The target is a pyridoxamine 5'-phosphate oxidase family protein from Fibrobacter sp.: MTRHQVFALIEEMIDETSAAVLVTVDKEKLPHVRWVTPGCIGERQGAIFMVSGSQSAKVEQIRANPSAEMLFQTKTLDKILHVSGRINLLFNPSIRAETLECIGRNLHVFWKITPPESELVVLEFIISGAMLYVPQSGLRETVKFEAES

The starting design is a 64-residue minibinder: SDAEADAGLTPEDKAALRREARRLIRRLQRRDEDGRRFGRILRSLLREGVSPRIIVRALRRLLQ

This is the structural model for those sequences.
Amino acid sequence: MTRHQVFALIEEMIDETSAAVLVTVDKEKLPHVRWVTPGCIGERQGAIFMVSGSQSAKVEQIRANPSAEMLFQTKTLDKILHVSGRINLLFNPSIRAETLECIGRNLHVFWKITPPESELVVLEFIISGAMLYVPQSGLRETVKFEAES
Amino acid sequence: SDAEADAGLTPEDKAALRREARRLIRRLQRRDEDGRRFGRILRSLLREGVSPRIIVRALRRLLQ
């Protein structure tokens, strides 16, 4: 599986389910998990974009430790994709507009759980590796991406 | 980038896009509560100097 194939599969899974699982690690090395609304920005290939309230626990965790994992799946669970990588916190107003452009239609639940006064920050998840799991066949295919500096 | 997004725009073009952005924000805010949340954020981004072309593009996607 190539890098392009991983991103194509992620886009397919996002189109189908509009959600993914994000795992962060806090400063005491304890894991935390929640659902997020992911998206792809066409001109910014190589990353998955999300928004969060700037004062959220996940943002504090990412500041302390940018390592993270995401889980994507198809609706029927016939394909499951584990990805590992690191998250950049982006504060640039233009990237907030671009991110809202790509994920905004899927933010209905996000708005219900996010206080109206919250300032938003963009999470840029840079993938370092992926593992495709196909439960019916037991296939597990791992891909490691080259490190980007 | 904002500079790249604004390439080829005259000051008159930017002014027209800002007027269009404000019109689309009002339309979005009339739709529902999600639209009011989006409208407040996009209006703030426009005031912070985000390219009006980027803002209009986002608004059009949200209004589809």

The site is a largely helical face of the target, running from Pro93 through Glu101 and Gly104 to Trp111, then into a loop at Thr114, Pro115 and Pro116. The binder meets it mainly with its third and fourth helices. Every structure and binding effect here is a computed estimate that awaits experimental confirmation.

Each trial is compared with the template, meaning the best design so far.

Should R40Q be considered a gain-of-binding variant?

Prediction: No, it loses binding. Arg40, in the binder's third helix, only grazes the target's Pro116, and glutamine keeps no lasting contact. So small a change does not readily explain the loss.

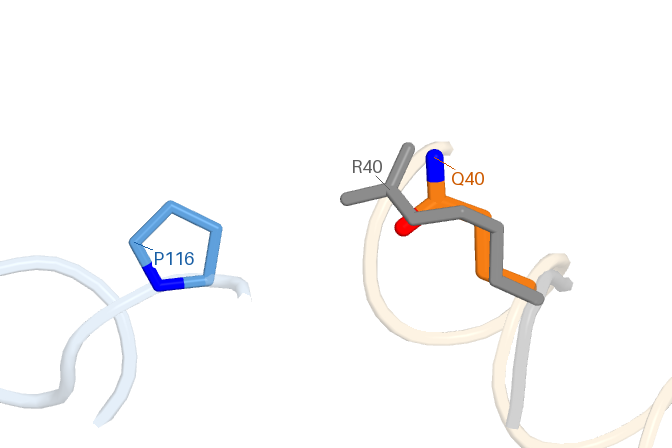
R40Q near the target's Pro116, with the old side chain gray, the new one orange and target residues blue. Each close-up shows one of several predicted models, with close polar atoms joined by dashes; the text follows the consensus of the predictions, so the two can differ.

What does L42F/R57V do to the strength of the complex?

Prediction: It weakens it greatly. In the template, Leu42 brushes the target's Leu100, while Arg57, in the fourth helix, forms a salt bridge with the target's Glu101. Valine cannot pair with a carboxylate, and phenylalanine needs more room. The variant cannot be placed reliably, and either mutation could be responsible.

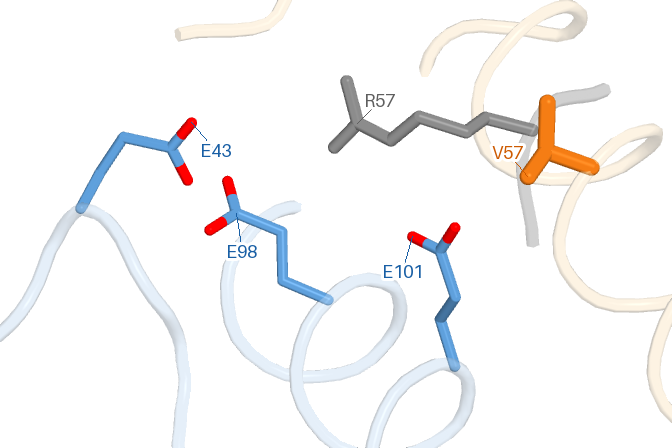
R57V with the target's Glu43, Glu98 and Glu101.

Quick sanity check on R37H/I41L: gain, loss, or wash?

Prediction: A large loss. The binder's Arg37 hydrogen-bonds to the target backbone at Trp111, Thr114 and Pro115, and Ile41 rests against the target's Trp111 and Leu120. Histidine lacks arginine's reach, and leucine branches differently from isoleucine. With no dependable model of this complex, both remain suspects.

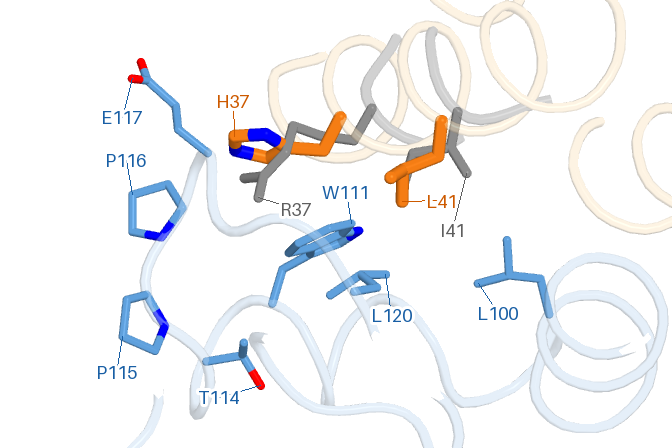
R37H/I41L with the target's Leu100, Trp111, Leu120 and the stretch from Thr114 to Glu117.

Should we prioritize R37K/E48D when choosing which binders to make?

Prediction: No, binding falls sharply. Both mutations preserve charge, yet no convincing binding arrangement emerges. Lysine lacks the broad guanidinium group that lets Arg37 reach several backbone carbonyls. Aspartate is shorter than Glu48, which lies on the target's Pro93 and pairs with its Arg96. Geometry probably matters at one or both positions.

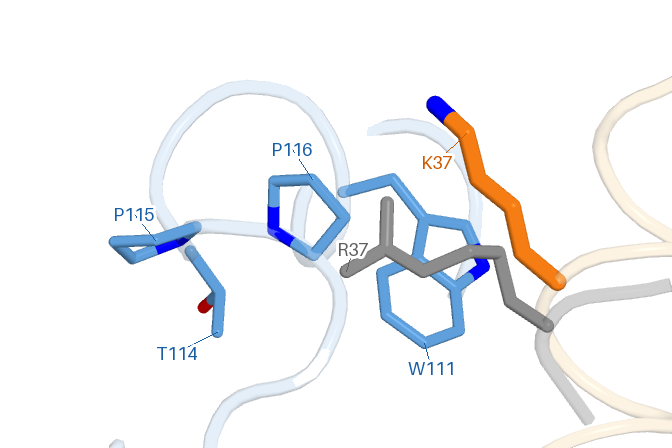
R37K with the target's Trp111, Thr114, Pro115 and Pro116.

Does L45F/R57N count as a gain-of-binding variant?

Prediction: No, it loses a great deal of binding. Leu45, in the binder's third helix, sits against the target's Pro93, Arg96 and Ala97, where a phenyl ring may be too bulky. Asparagine at 57 also gives up the charge that pairs with the target's Glu101. The variant's placement is too uncertain to separate these effects.

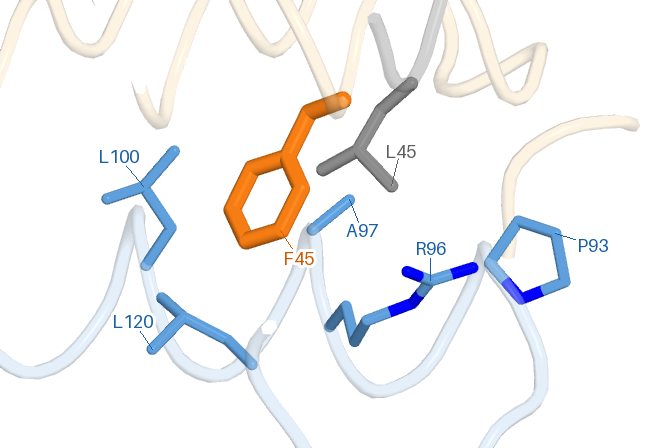
L45F with the target's Pro93, Arg96, Ala97, Leu100 and Leu120.

What does R37L/A58V do to the strength of the complex?

Prediction: It makes it much weaker. A leucine side chain cannot donate Arg37's hydrogen bonds, and valine adds bulk where the binder's Ala58 meets the target's Glu101. Again there is no trustworthy pose. Every replacement of Arg37 has fared badly, though always alongside another mutation.

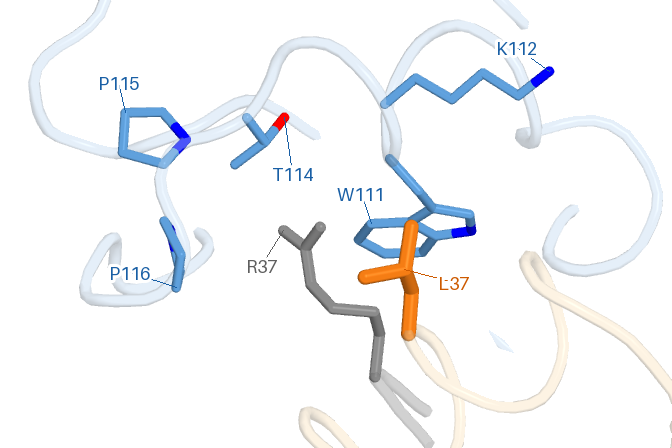
R37L with the target's Trp111, Lys112, Thr114, Pro115 and Pro116.

A quick check on R57K/Q64M: gain, loss, or wash?

Prediction: Loss. Lys57 still lies against the target's Glu101, but the salt bridge is gone despite the retained charge. At the binder's C-terminus, methionine loses Gln64's faint contact with the target's Arg105. The missing bridge is the likelier cause, although this trial does not isolate it.

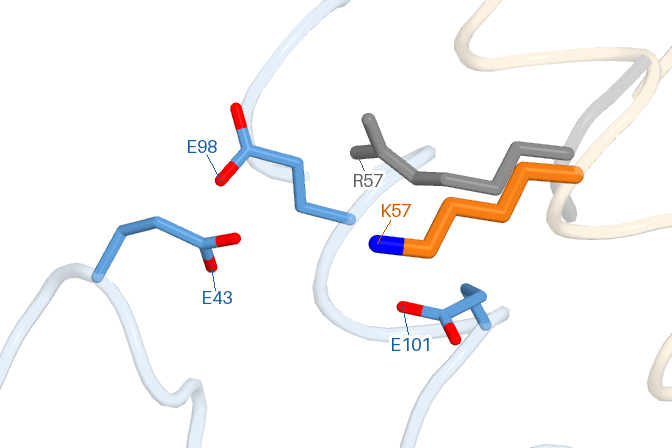
R57K with the target's Glu43, Glu98 and Glu101.

Should L45V/E48D be a priority for making?

Prediction: No, binding drops steeply. Both binder residues normally contact the target's Pro93 and Arg96, and with both shortened, no reliable pose is found. Valine's branching next to the backbone suits a helix poorly, and aspartate may fall short of Arg96, but these are inferences.

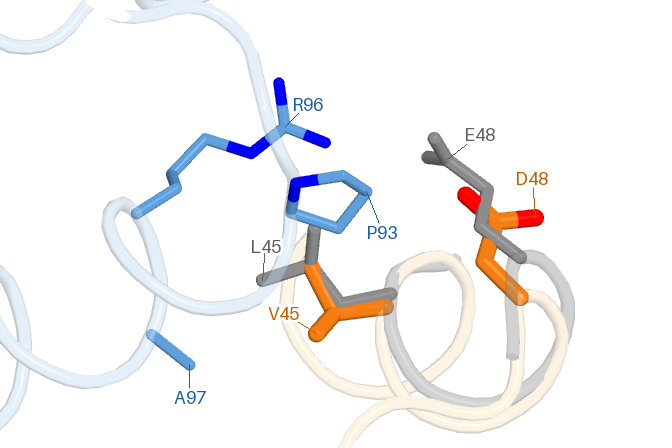
L45V/E48D with the target's Pro93, Arg96 and Ala97.

Should L45A be considered a gain-of-binding variant?

Prediction: Yes, it gains a great deal of binding. Where leucine rested on the target's Pro93, Arg96 and Ala97, alanine only skims Pro93. The new contacts appear elsewhere: the binder's Ile41 now reaches the target's Arg96 and Leu100, and its Asp34 settles against the target's His108. A small, helix-friendly residue seems to let the third helix seat better. L45A becomes the template.

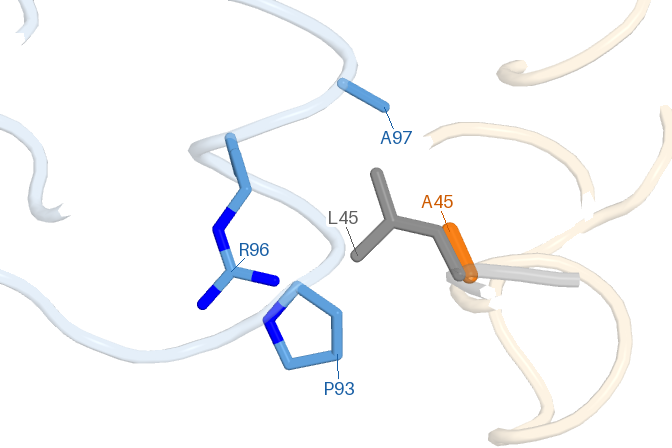
L45A with the target's Pro93, Arg96 and Ala97.

How does L42I/A58S affect the strength of the complex?

Prediction: It weakens it severely. In this template, Leu42 lies on the target's Ala97, and Ala58 on its Glu101. Isoleucine moves a branch toward the backbone, serine adds a hydroxyl at a close contact, and both favor helices less than the residues they replace. The modelled pose is too doubtful to say which matters.

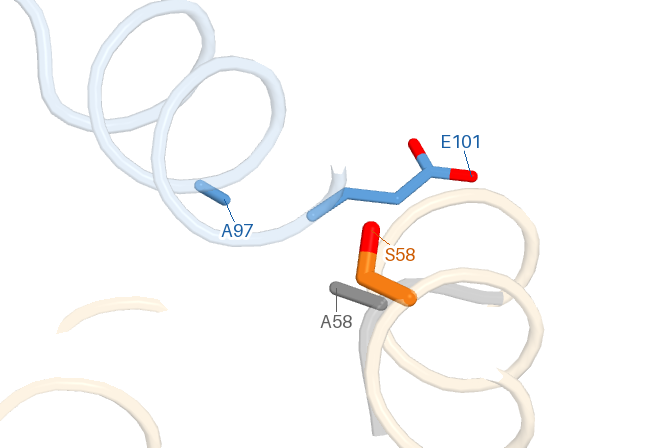
A58S laid onto the template's pose, with the target's Ala97 and Glu101.

And R53K: gain, loss, or wash?

Prediction: A wash. Neither arginine nor lysine at this position in the binder's fourth helix holds a contact with the target, and the charge is unchanged. The template keeps Arg53.

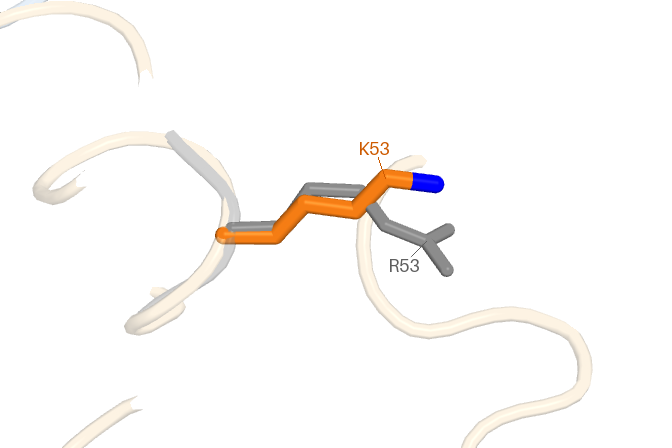
R53K, with no target residue close enough to draw.

Should we prioritize A45G/L62E when choosing what to make?

Prediction: No, binding falls a long way. Glycine loses Ala45's light touch on the target's Pro93 and may loosen the helix. Leu62 lay against the target's Gly104, whereas Glu62 forms a salt bridge with its Arg96 in a shifted pose. The binder's Phe38 also loses contact with the target's Leu107. A new salt bridge need not pay for a disturbed interface.

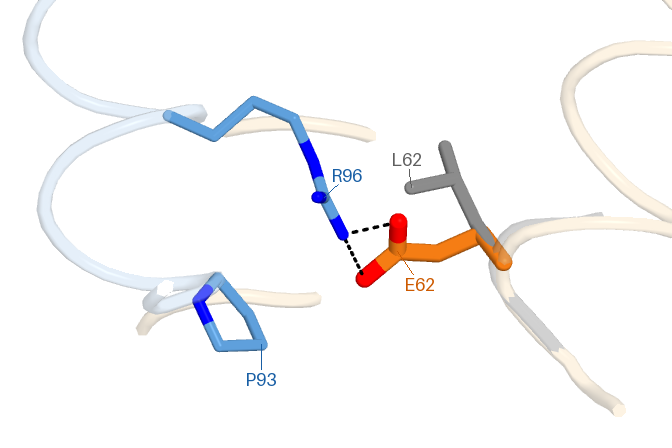
L62E with the target's Pro93 and Arg96, the old binder laid onto the new pose.

Is I41A a gain-of-binding variant?

Prediction: No, it loses binding heavily. The binder's Ile41 nestles among the target's Arg96, Leu100, Trp111 and Leu120, while alanine scarcely reaches Leu100. The binder's Glu48 regains its salt bridge to Arg96, but that apparently cannot make up for the vacated hydrophobic space. This mutation stands alone, so it points directly to position 41.

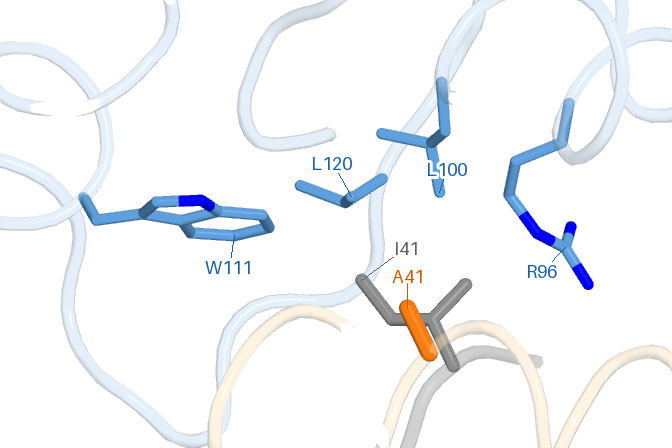
I41A with the target's Arg96, Leu100, Trp111 and Leu120.

What does F38N/I55V do to the strength of the complex?

Prediction: It strengthens it. Phe38, in the binder's third helix, lay against the target's Leu100, Gly104, Leu107 and Trp111. Asparagine keeps contact with Gly104 and Trp111 and adds hydrogen bonds to both, at Gly104 through the backbone. Position 55 stays clear of the target before and after.

Elsewhere, the binder's Leu42 reaches the target's Leu100, and the binder's Glu48 and Arg57 gain salt bridges to the target's Arg96 and Glu43, respectively. F38N is the more obvious contributor, but an indirect effect of I55V is possible. Both join L45A in the template.

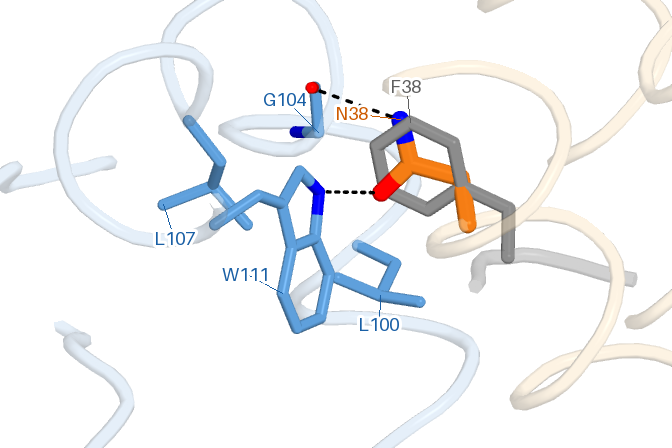
F38N with the target's Leu100, Gly104, Leu107 and Trp111.

Quick sanity check on N38G: gain, loss, or wash?

Prediction: Wash. Glycine gives up asparagine's hydrogen bonds and makes only glancing contact with the target's Leu100 and Trp111. Those bonds therefore look dispensable, and the previous gain may owe more to removing the bulky ring. The template keeps Asn38.

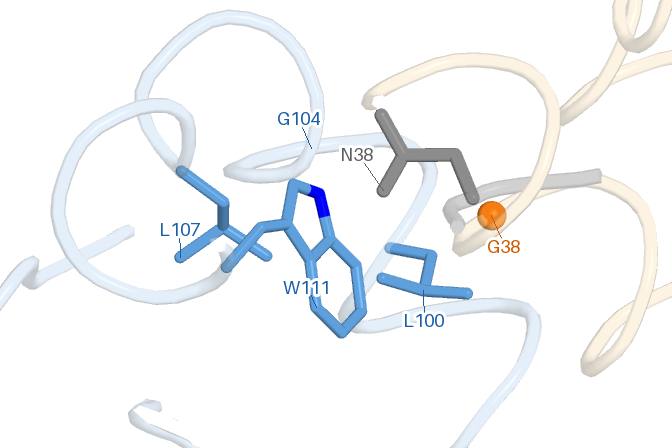
N38G with the target's Leu100, Gly104, Leu107 and Trp111.

Should R40A/I41V move up our order of binders to make?

Prediction: No particular reason; binding is about the same. Alanine drops the hydrogen bond that Arg40 now makes to the target backbone at Pro116. Val41 keeps the target's Arg96 and Leu100 and trades Leu120 for Trp111, while contact with Leu100 is gained by the binder's Asn38 and lost by its Leu42. Valine seems to fill enough of the space that alanine left empty. Arg40 looks expendable here, despite the earlier loss with R40Q, though the two mutations could offset each other. Neither is kept.

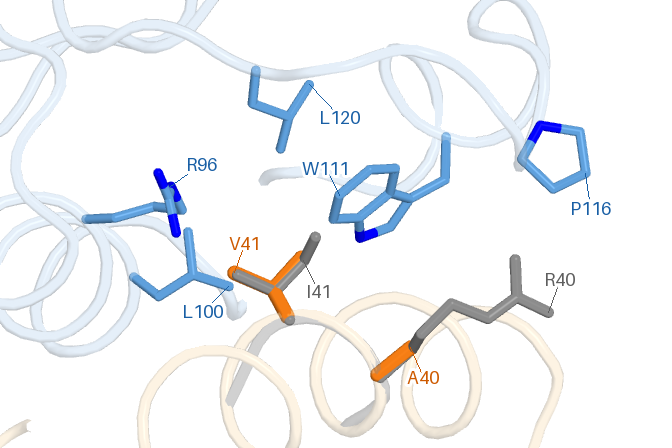
R40A/I41V with the target's Arg96, Leu100, Trp111, Pro116 and Leu120.

Should R47E be considered a gain-of-binding variant?

Prediction: No, binding is neutral. This position in the binder's third helix makes no persistent contact with the target as either residue, which probably explains why reversing its charge is tolerated. The template stands.

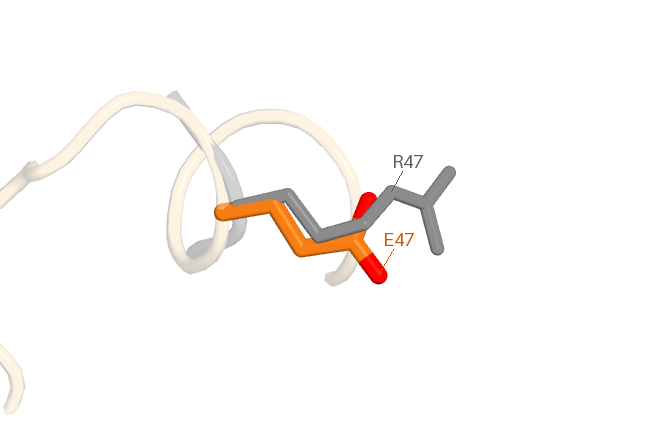
R47E, with no target residue near enough to be shown.

The best design overall is F38N/L45A/I55V, with a confidently modelled interface and predicted binding far better than the start: SDAEADAGLTPEDKAALRREARRLIRRLQRRDEDGRRNGRILRSALREGVSPRIVVRALRRLLQ

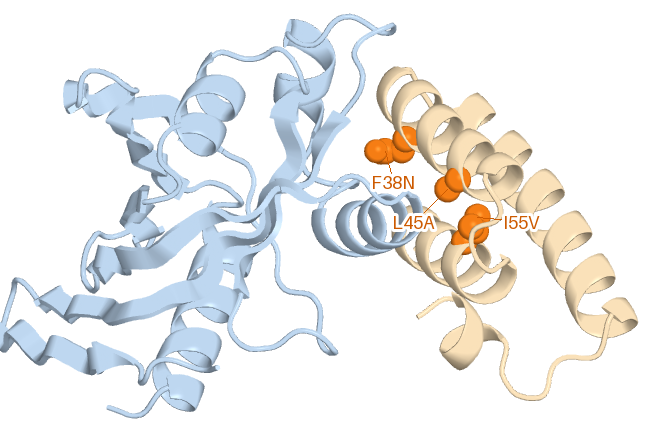
The final complex, with the target pale blue, the binder pale orange and the side chains changed from the start as orange spheres.

What, then, does this target want from a binder? The predictions favor a third helix with a branched hydrophobic residue at 41, isoleucine or perhaps valine, against the target's Arg96 and Leu100. Nearby they favor modest side chains: alanine at 45, facing the target's Pro93, and asparagine or glycine at 38, beside its Gly104 and Trp111.

Around that center, they favor keeping the binder's Arg37 for the target backbone at Trp111, Thr114 and Pro115, Glu48 for the target's Arg96, and Arg57 for its Glu43 and Glu101. The binder's Leu42, Ala58 and Leu62 supply close nonpolar contacts. The evidence for all six comes from paired mutations, so it is less direct. Binder positions 47 and 53 tolerate the changes tried.

The predictions argue against large side chains at 45 and probably 38, against trimming 41 to alanine, and against the pairing of glycine at 45 with glutamate at 62. They also caution against assuming that lysine can stand in for arginine, or aspartate for glutamate, where a side chain has to reach a particular partner on the target.